Edits to a minibinder against Fasciola profilin

The target was profilin from Fasciola, with this sequence: MDPTRSYCPWDSRCKSLLELHPGLGALCVCDHSNIILGSAFTNPEFEGISHQNEYAARPLLLLVGSATAGKTNVTFLGDRFLVVETANQCFEAKSGKKSLFLRQTNALYLIGLSTENNGIKQHKSARREMNSIQEYFESADF

The starting design was an 80-residue minibinder: MRRENRRRAEEVVRRLEEEGGESARRFARVIEAVLEADDDFRRMNVPLLRDVIEKGREDGDMSPEEIRILEEVVRELERQ

Predicted complex (target, then binder):
Amino acid sequence: MDPTRSYCPWDSRCKSLLELHPGLGALCVCDHSNIILGSAFTNPEFEGISHQNEYAARPLLLLVGSATAGKTNVTFLGDRFLVVETANQCFEAKSGKKSLFLRQTNALYLIGLSTENNGIKQHKSARREMNSIQEYFESADF
Amino acid sequence: MRRENRRRAEEVVRRLEEEGGESARRFARVIEAVLEADDDFRRMNVPLLRDVIEKGREDGDMSPEEIRILEEVVRELERQ
């Protein structure tokens, strides 16, 4: 909350995107060298997204394009996610009520996390939120 | 930003924070972030604010006058 002391434009932008996309509880933006540019969370369950030094997009990127959906898991923020989608430069995985997403733009990797809220069709809503966030960055030439 | 557009947008933020529900308060935080953003992120502010306007109109969280105020901010940002 102390924007003057810890202001990071990428953190602020991630937070604004989460405010507009409540189907997601956390967002992290990396460059293509896997350097984290910024992150934010609105769901405290995902607070680790701001402190994970093993957080790079790399473990997820290794699975993009593979034919292993449904057959493999990835550990992220201490949870084991079953990979459910790796086609078309997309990544999606699930751990109970949680979902993990990765998207790629021309300059960025976007990582999102969601959890179900009372049985609503959260995966479609969170997936749609990730689509919108990807479009947001692409429209700004990232 | 022109002082009058900033002043009017800040009044919208205050109204949303004081009288709005949870979604209105989220919109207020985004509008405030747009007003405080430095020049490095100015290009990205237009799509954020358009999204707020679209959602605020759809949800009924903002009056037509409040929408017009934010639309003028968008037009000003687009001219810069």
């Amino acid at each position: 909350m102390d924007p003057t002391r810890s202001y990071c434009p990428w953190d602020s932008r991630c937070k604004s995107l989460l405010e507009l996309h409540p189907g997601l509880g956390a967002l992290c933006v990396c460059d293509h060298s896997n350097i984290i540019l910024g992150s934010a969370f609105t769901n405290p369950e995902f607070e680790g997204i701001s402190h994970q030094n093993e957080y790079a997009a790399r473990p997820l990127l290794l699975l993009v394009g593979s034919a292993t959906a449904g057959k493999t898991n990835v550990t992220f923020l201490g949870d084991r996610f079953l990979v459910v989608e790796t086609a078309n430069q997309c990544f999606e995985a699930k751990s109970g009520k949680k979902s993990l997403f990765l998207r790629q733009t021309n300059a960025l990797y976007l990582i999102g996390l969601s959890t179900e809220n009372n049985g609503i069709k959260q995966h479609k809503s969170a997936r749609r939120e990730m689509n919108s966030i990807q479009e947001y960055f692409e429209s700004a030439d990232f | 930003m022109r002082r009058e557009n900033r002043r009017r947008a800040e009044e919208v933020v205050r109204r949303l924070e004081e009288e709005g529900g949870e979604s209105a308060r989220r919109f207020a935080r985004v509008i405030e972030a747009v007003l405080e953003a430095d020049d490095d992120f100015r290009r990205m502010n237009v799509p954020l604010l358009r999204d707020v306007i679209e959602k605020g109109r759809e949800d009924g969280d903002m009056s037509p006058e409040e929408i017009r105020i934010l639309e003028e901010v968008v037009r000003e940002l687009e001219r810069q």

All structures were predicted, and every change in binding was a computer model's assessment of those structures, not a measurement.

The first mutant was F41D/D51H. The binder's Phe41, in a loop, had packed against target Pro9, Trp10 and Arg13, and Asp51, in its third helix, against target Leu20. Computed binding stayed about level, and the starting sequence remained the working design. Asp41 kept Pro9 and hydrogen-bonded to target Tyr7, while His51 hydrogen-bonded to target His21 and lay against Ser132 and Tyr136. These gains may have offset the lost aromatic packing.

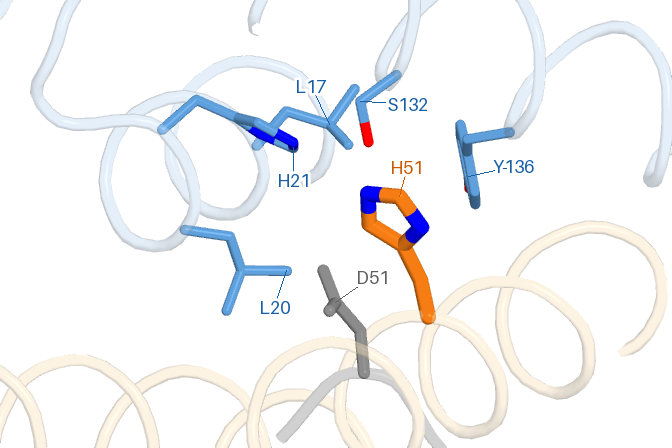
D51H near target Leu20, His21, Ser132 and Tyr136, with the old side chain gray, the new one orange and target residues blue. Throughout, dashed lines are the polar contacts of just the one model drawn; the text goes by what most predictions agree on, which may be fewer bonds.

F41D/V52D paired the same loop edit with replacement of Val52, a third-helix residue resting on target Leu20. The mutant ranked far lower and had no reliably predicted complex. Since Asp41 had been tolerated alongside His51, the likelier cause was Asp52, which put a charge where a nonpolar contact had been.

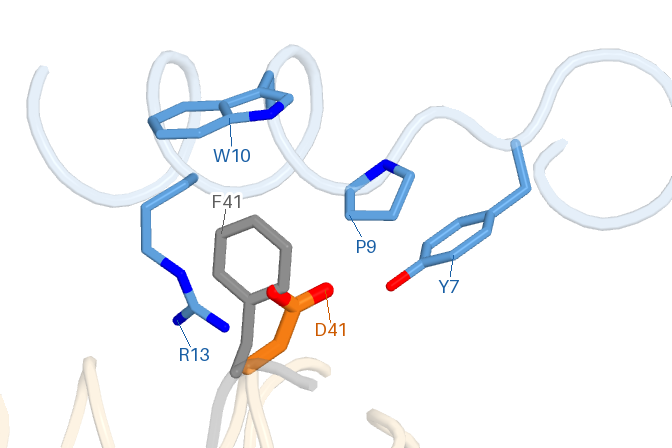
F41D laid onto the earlier design's pose, near target Tyr7, Pro9, Trp10 and Arg13.

R26N/V30H altered the binder's second helix, where Arg26 hydrogen-bonded to the backbone of target Glu19 and Val30 sat against Ser16, Glu19 and Leu20. Computed binding went down sharply, and the binder could not be placed with confidence. Asparagine may have been too short, or histidine too bulky and polar.

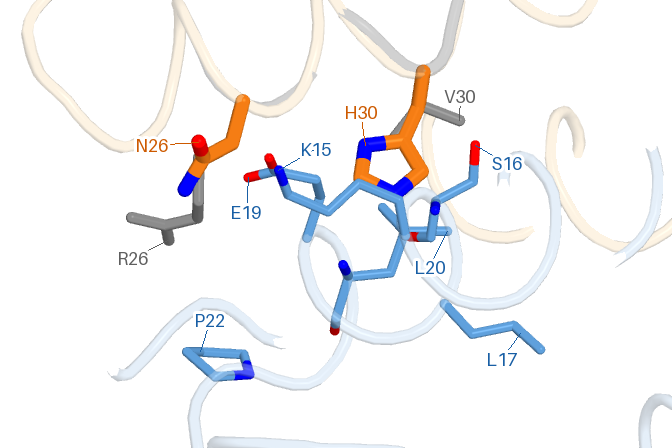
R26N/V30H laid onto the earlier design's pose, near target Ser16, Glu19 and Leu20.

R29P replaced a second-helix arginine that formed a salt bridge with target Glu19. This mutant ranked much lower, with its placement unresolved. Proline removed the charge and, lacking a backbone NH, probably disrupted the helix too.

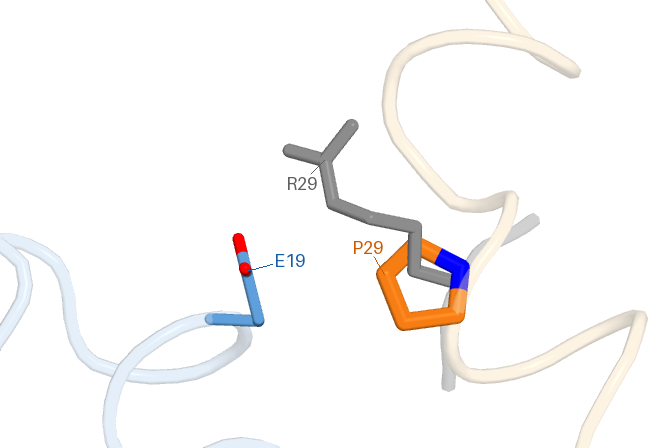
R29P laid onto the earlier design's pose, near target Glu19.

V30L lengthened the binder side chain that met target Ser16, Glu19 and Leu20. Computed binding went down steeply, and no dependable complex emerged. Because leucine is also nonpolar, the result suggested a tight limit on size or shape.

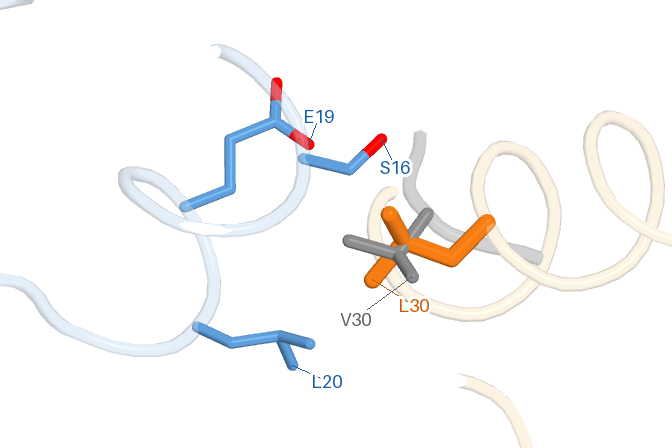
V30L near target Ser16, Glu19 and Leu20.

M44L changed a third-helix methionine that packed against target Arg13, Tyr136, Phe137 and Phe142. The mutant ranked higher and became the working design. Leu44 kept the aromatic contacts, added Ala140 and made backbone hydrogen bonds with Arg13 and Tyr136, while binder Leu48 reached target Leu20. The shorter, less flexible side chain probably let the helix settle better against this aromatic patch.

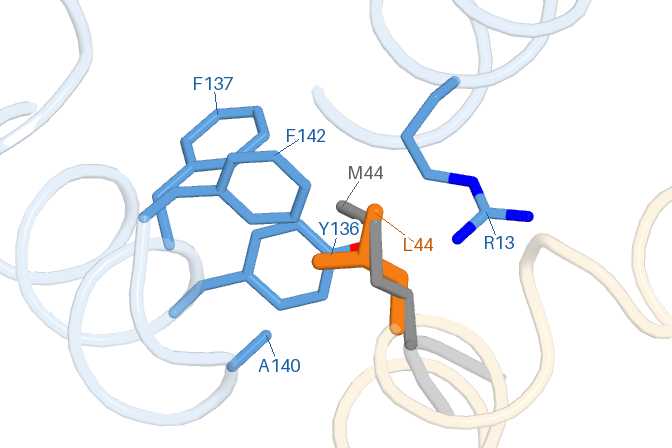
M44L among target Arg13, Tyr136, Phe137, Ala140 and Phe142.

L44F/L48I replaced that leucine and Leu48, which lay a turn further along against target Arg13, Leu20 and Tyr136. Computed binding went far down. Phe44 reached Trp10 but lost Tyr136, Ala140 and the backbone hydrogen bonds, and Ile48 only grazed the target. Losing the hold on Tyr136 from both positions was a plausible cause.

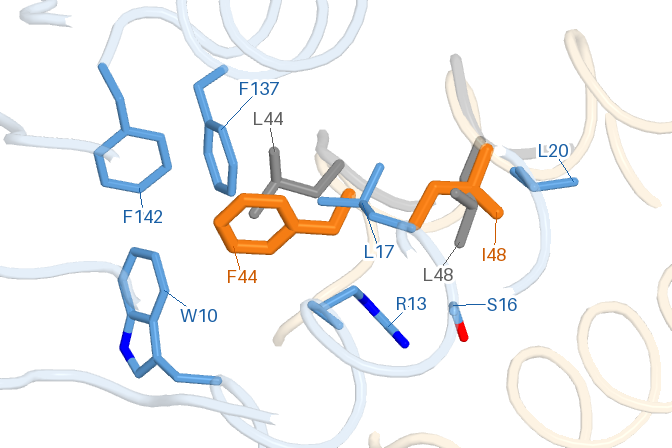
L44F/L48I near target Trp10, Arg13, Leu20, Phe137 and Phe142.

In A33D/R43E, the binder's second-helix Ala33 had only brushed target Ser12 and Ser16, while third-helix Arg43 touched Ala140 and formed a salt bridge with Asp141. Computed binding went up, and both edits joined Leu44 in the working design. Asp33 hydrogen-bonded to both serines and formed a salt bridge with Arg13, whereas Glu43 made little contact. The carboxylate's fit to this polar site probably drove the gain, although neither edit was tested alone.

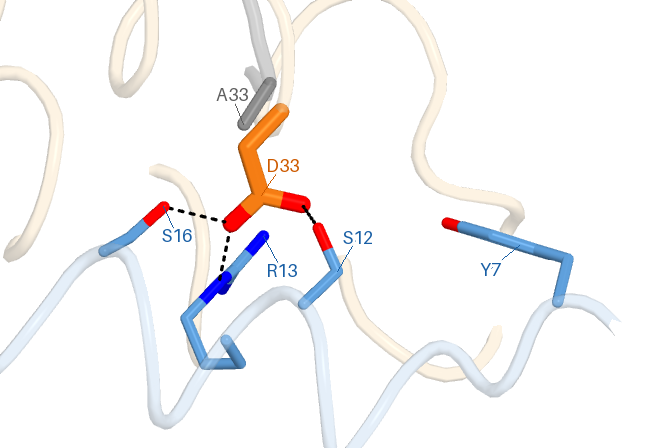
A33D near target Ser12, Arg13 and Ser16.

P47T replaced a proline in the binder's third helix that rested on target Tyr136. The mutant ranked far lower. Thr47 still touched Tyr136, but Leu44 lost its backbone hydrogen bond to Arg13, and binder Glu43 came close to the like-charged target Asp141. A small shift of the helix may therefore have been responsible.

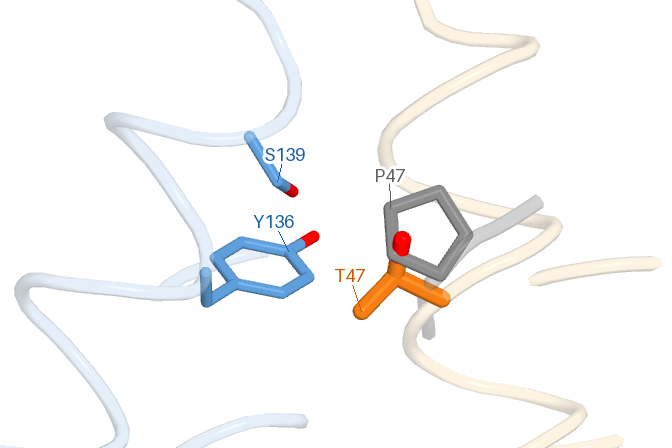
P47T beside target Tyr136 and Ser139.

F27L/D33L changed second-helix Phe27, which packed on target Leu20, and Asp33, which bonded to Ser12, Arg13 and Ser16. Computed binding went down by a wide margin. Leu27 scarcely reached Leu20, and Leu33 lay against Ser12 and Arg13 without hydrogen bonds or a salt bridge. Either loss could have mattered.

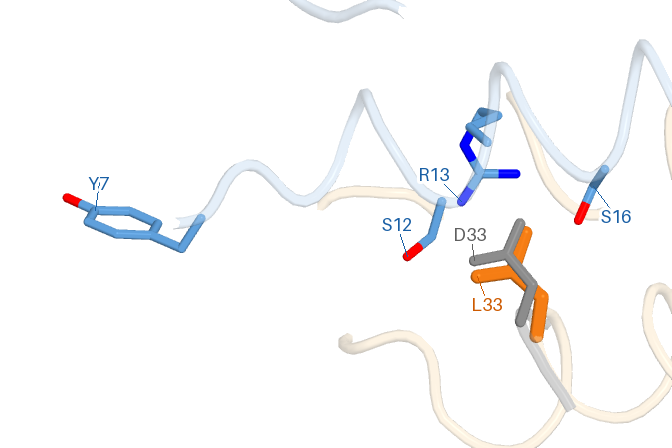
D33L near target Ser12, Arg13 and Ser16.

D33V/P47W replaced the same aspartate and the proline on target Tyr136. It ranked much lower than the working design. Trp47 covered Tyr136 and Ser139, but Val33 kept only a contact with Ser12, and binder Leu44 lost its hydrogen bond to Arg13. Removing the polar bonds at position 33 was again a likely cost, though the tryptophan may have contributed.

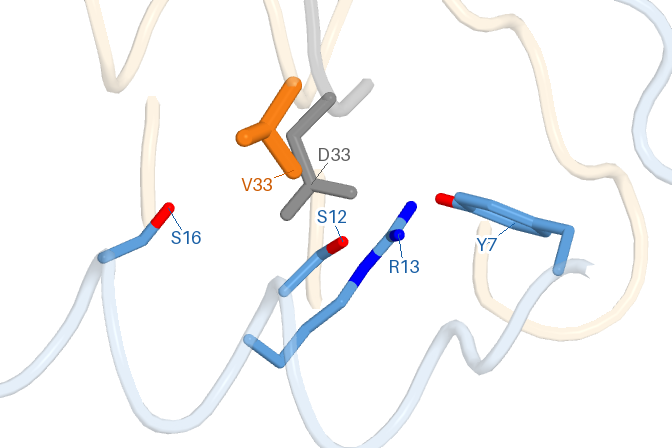
D33V near target Ser12, Arg13 and Ser16.

A37W/L48Q edited a binder loop alanine at the fringe of target Arg13, along with the leucine contacting Arg13, Leu20 and Tyr136. Computed binding went down heavily, and the arrangement of the chains was uncertain. Tryptophan may have crowded Arg13, or glutamine may have been too polar for the leucine's place.

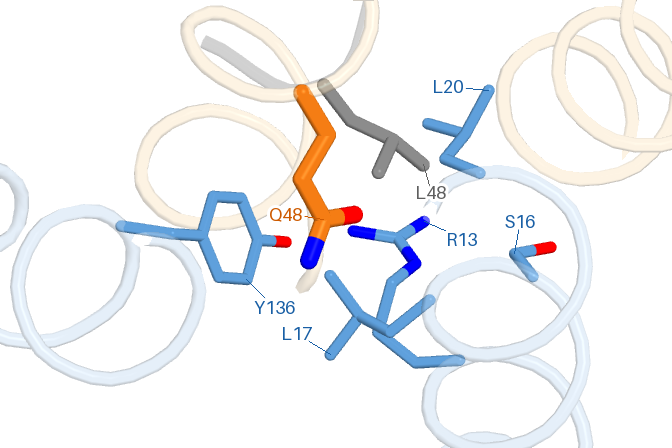
L48Q laid onto the earlier design's pose, near target Arg13, Leu20 and Tyr136.

V30S/L44I changed binder Val30, then against target Ser16 and Leu20, and Leu44, then among Trp10, Tyr136, Phe137, Ala140 and Phe142. The mutant ranked far lower and gave no trustworthy complex. Serine offered less nonpolar surface and isoleucine branched closer to the backbone, so either could have spoiled the packing.

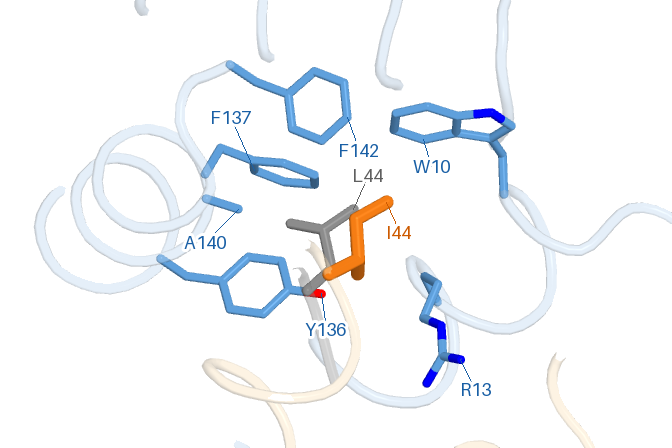
L44I among target Trp10, Tyr136, Phe137 and Phe142.

R26K/L44A replaced the arginine bonded to the backbone of target Glu19 and the leucine in the aromatic patch. Computed binding went down markedly. Lys26 touched Glu19 without the hydrogen bond, and Ala44 retained only Tyr136. The largely vacated patch was probably the greater loss.

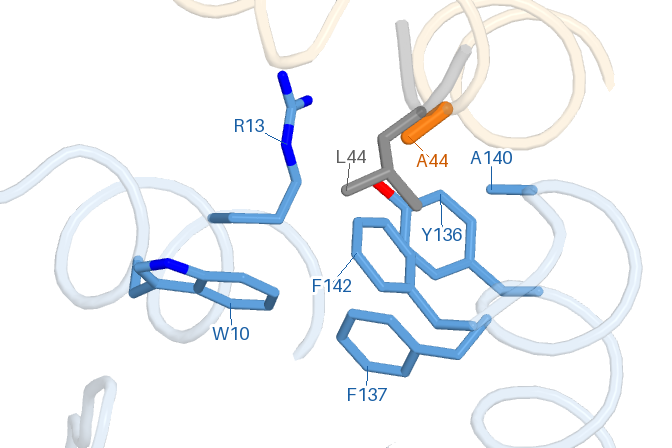
L44A near target Trp10, Tyr136, Phe137 and Phe142.

E36R/P47Q changed second-helix Glu36, which had no consistent target contact, and Pro47, on target Tyr136. The mutant ranked higher, and both edits were carried into the working design. Arg36 packed against Tyr7, and Gln47 extended across Tyr136, Ser139 and Ala140. The longer side chains appeared to widen the interface enough to outweigh the loss of binder Arg26's hydrogen bond, but their separate shares were unknown.

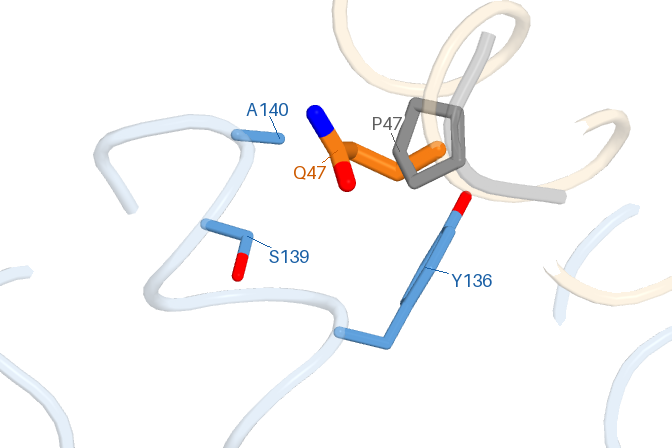
P47Q beside target Tyr136, Ser139 and Ala140.

L48I altered only the branching of the binder leucine that then packed on target Arg13 and Tyr136. Computed binding went down. Ile48 contacted Leu17 instead, and Leu44 lost Trp10. Leucine's shape seemed better suited to spanning Arg13 and Tyr136, and isoleucine may likewise have contributed to the drop in L44F/L48I.

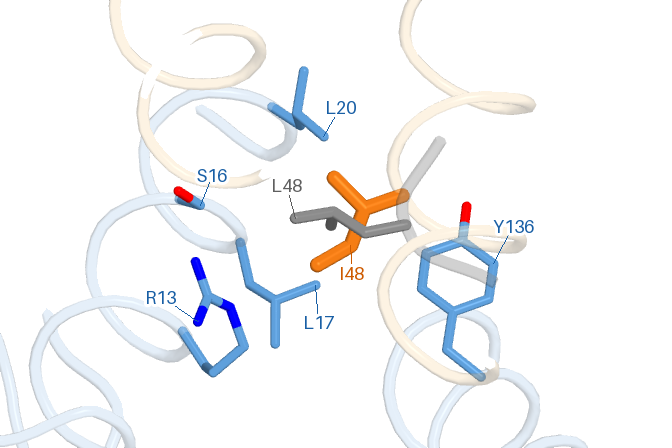
L48I near target Arg13, Leu17 and Tyr136.

F41Y/L48F added a hydroxyl to the binder ring lying on target Pro9, Trp10 and Arg13, and enlarged the residue contacting Arg13 and Tyr136. The mutant ranked far lower, with no well-defined placement on the target. Crowding was plausible at either position, but there were no reliable contacts to show it.

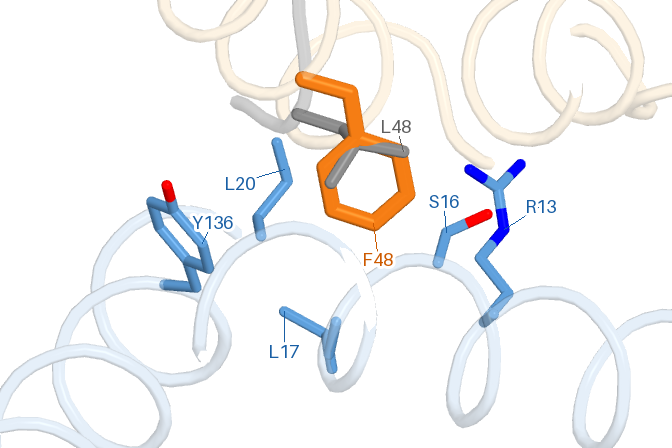
L48F near target Arg13, Leu20 and Tyr136.

The best design overall carried A33D/E36R/R43E/M44L/P47Q. It ranked far higher than the start, and its interface was predicted with confidence.

Its sequence was: MRRENRRRAEEVVRRLEEEGGESARRFARVIEDVLRADDDFRELNVQLLRDVIEKGREDGDMSPEEIRILEEVVRELERQ

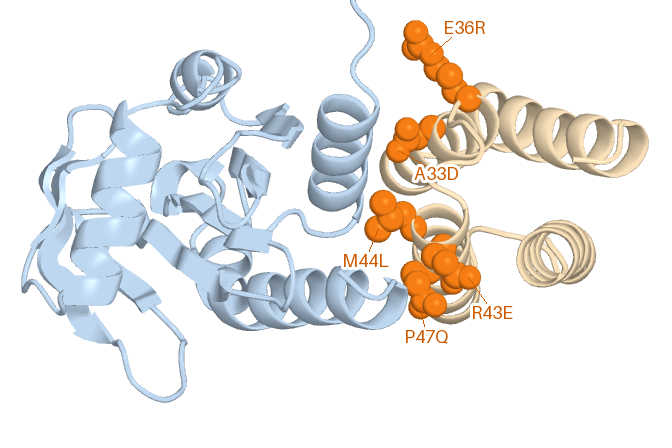
The final complex, with the target pale blue, the binder pale orange and the side chains that differ from the start as orange spheres.

Overall, the predictions favored a binder with closely fitting nonpolar side chains at the center and polar ones where the target offered partners. Leucine at binder position 44 suited the patch of target Trp10, Tyr136, Phe137 and Phe142, and leucine at 48 spanned Arg13 and Tyr136. Binder Phe27, Val30 and Val52 covered target Leu20, with Val30 tolerating not even leucine. Binder Phe41 lay on Pro9, Trp10 and Arg13, although it could be exchanged in one pairing.

Among polar contacts, the predictions favored aspartate at binder position 33, facing target Ser12, Arg13 and Ser16. They also favored keeping Arg29 opposite target Glu19 and, as a pair, placing Arg36 by Tyr7 and Gln47 by Tyr136. They argued against proline at 29, threonine at 47 and isoleucine at 48. On the weaker evidence of paired edits, they also argued against a nonpolar residue at 33, a charge at 52, and smaller, bulkier or differently branched replacements for the leucines at 44 and 48.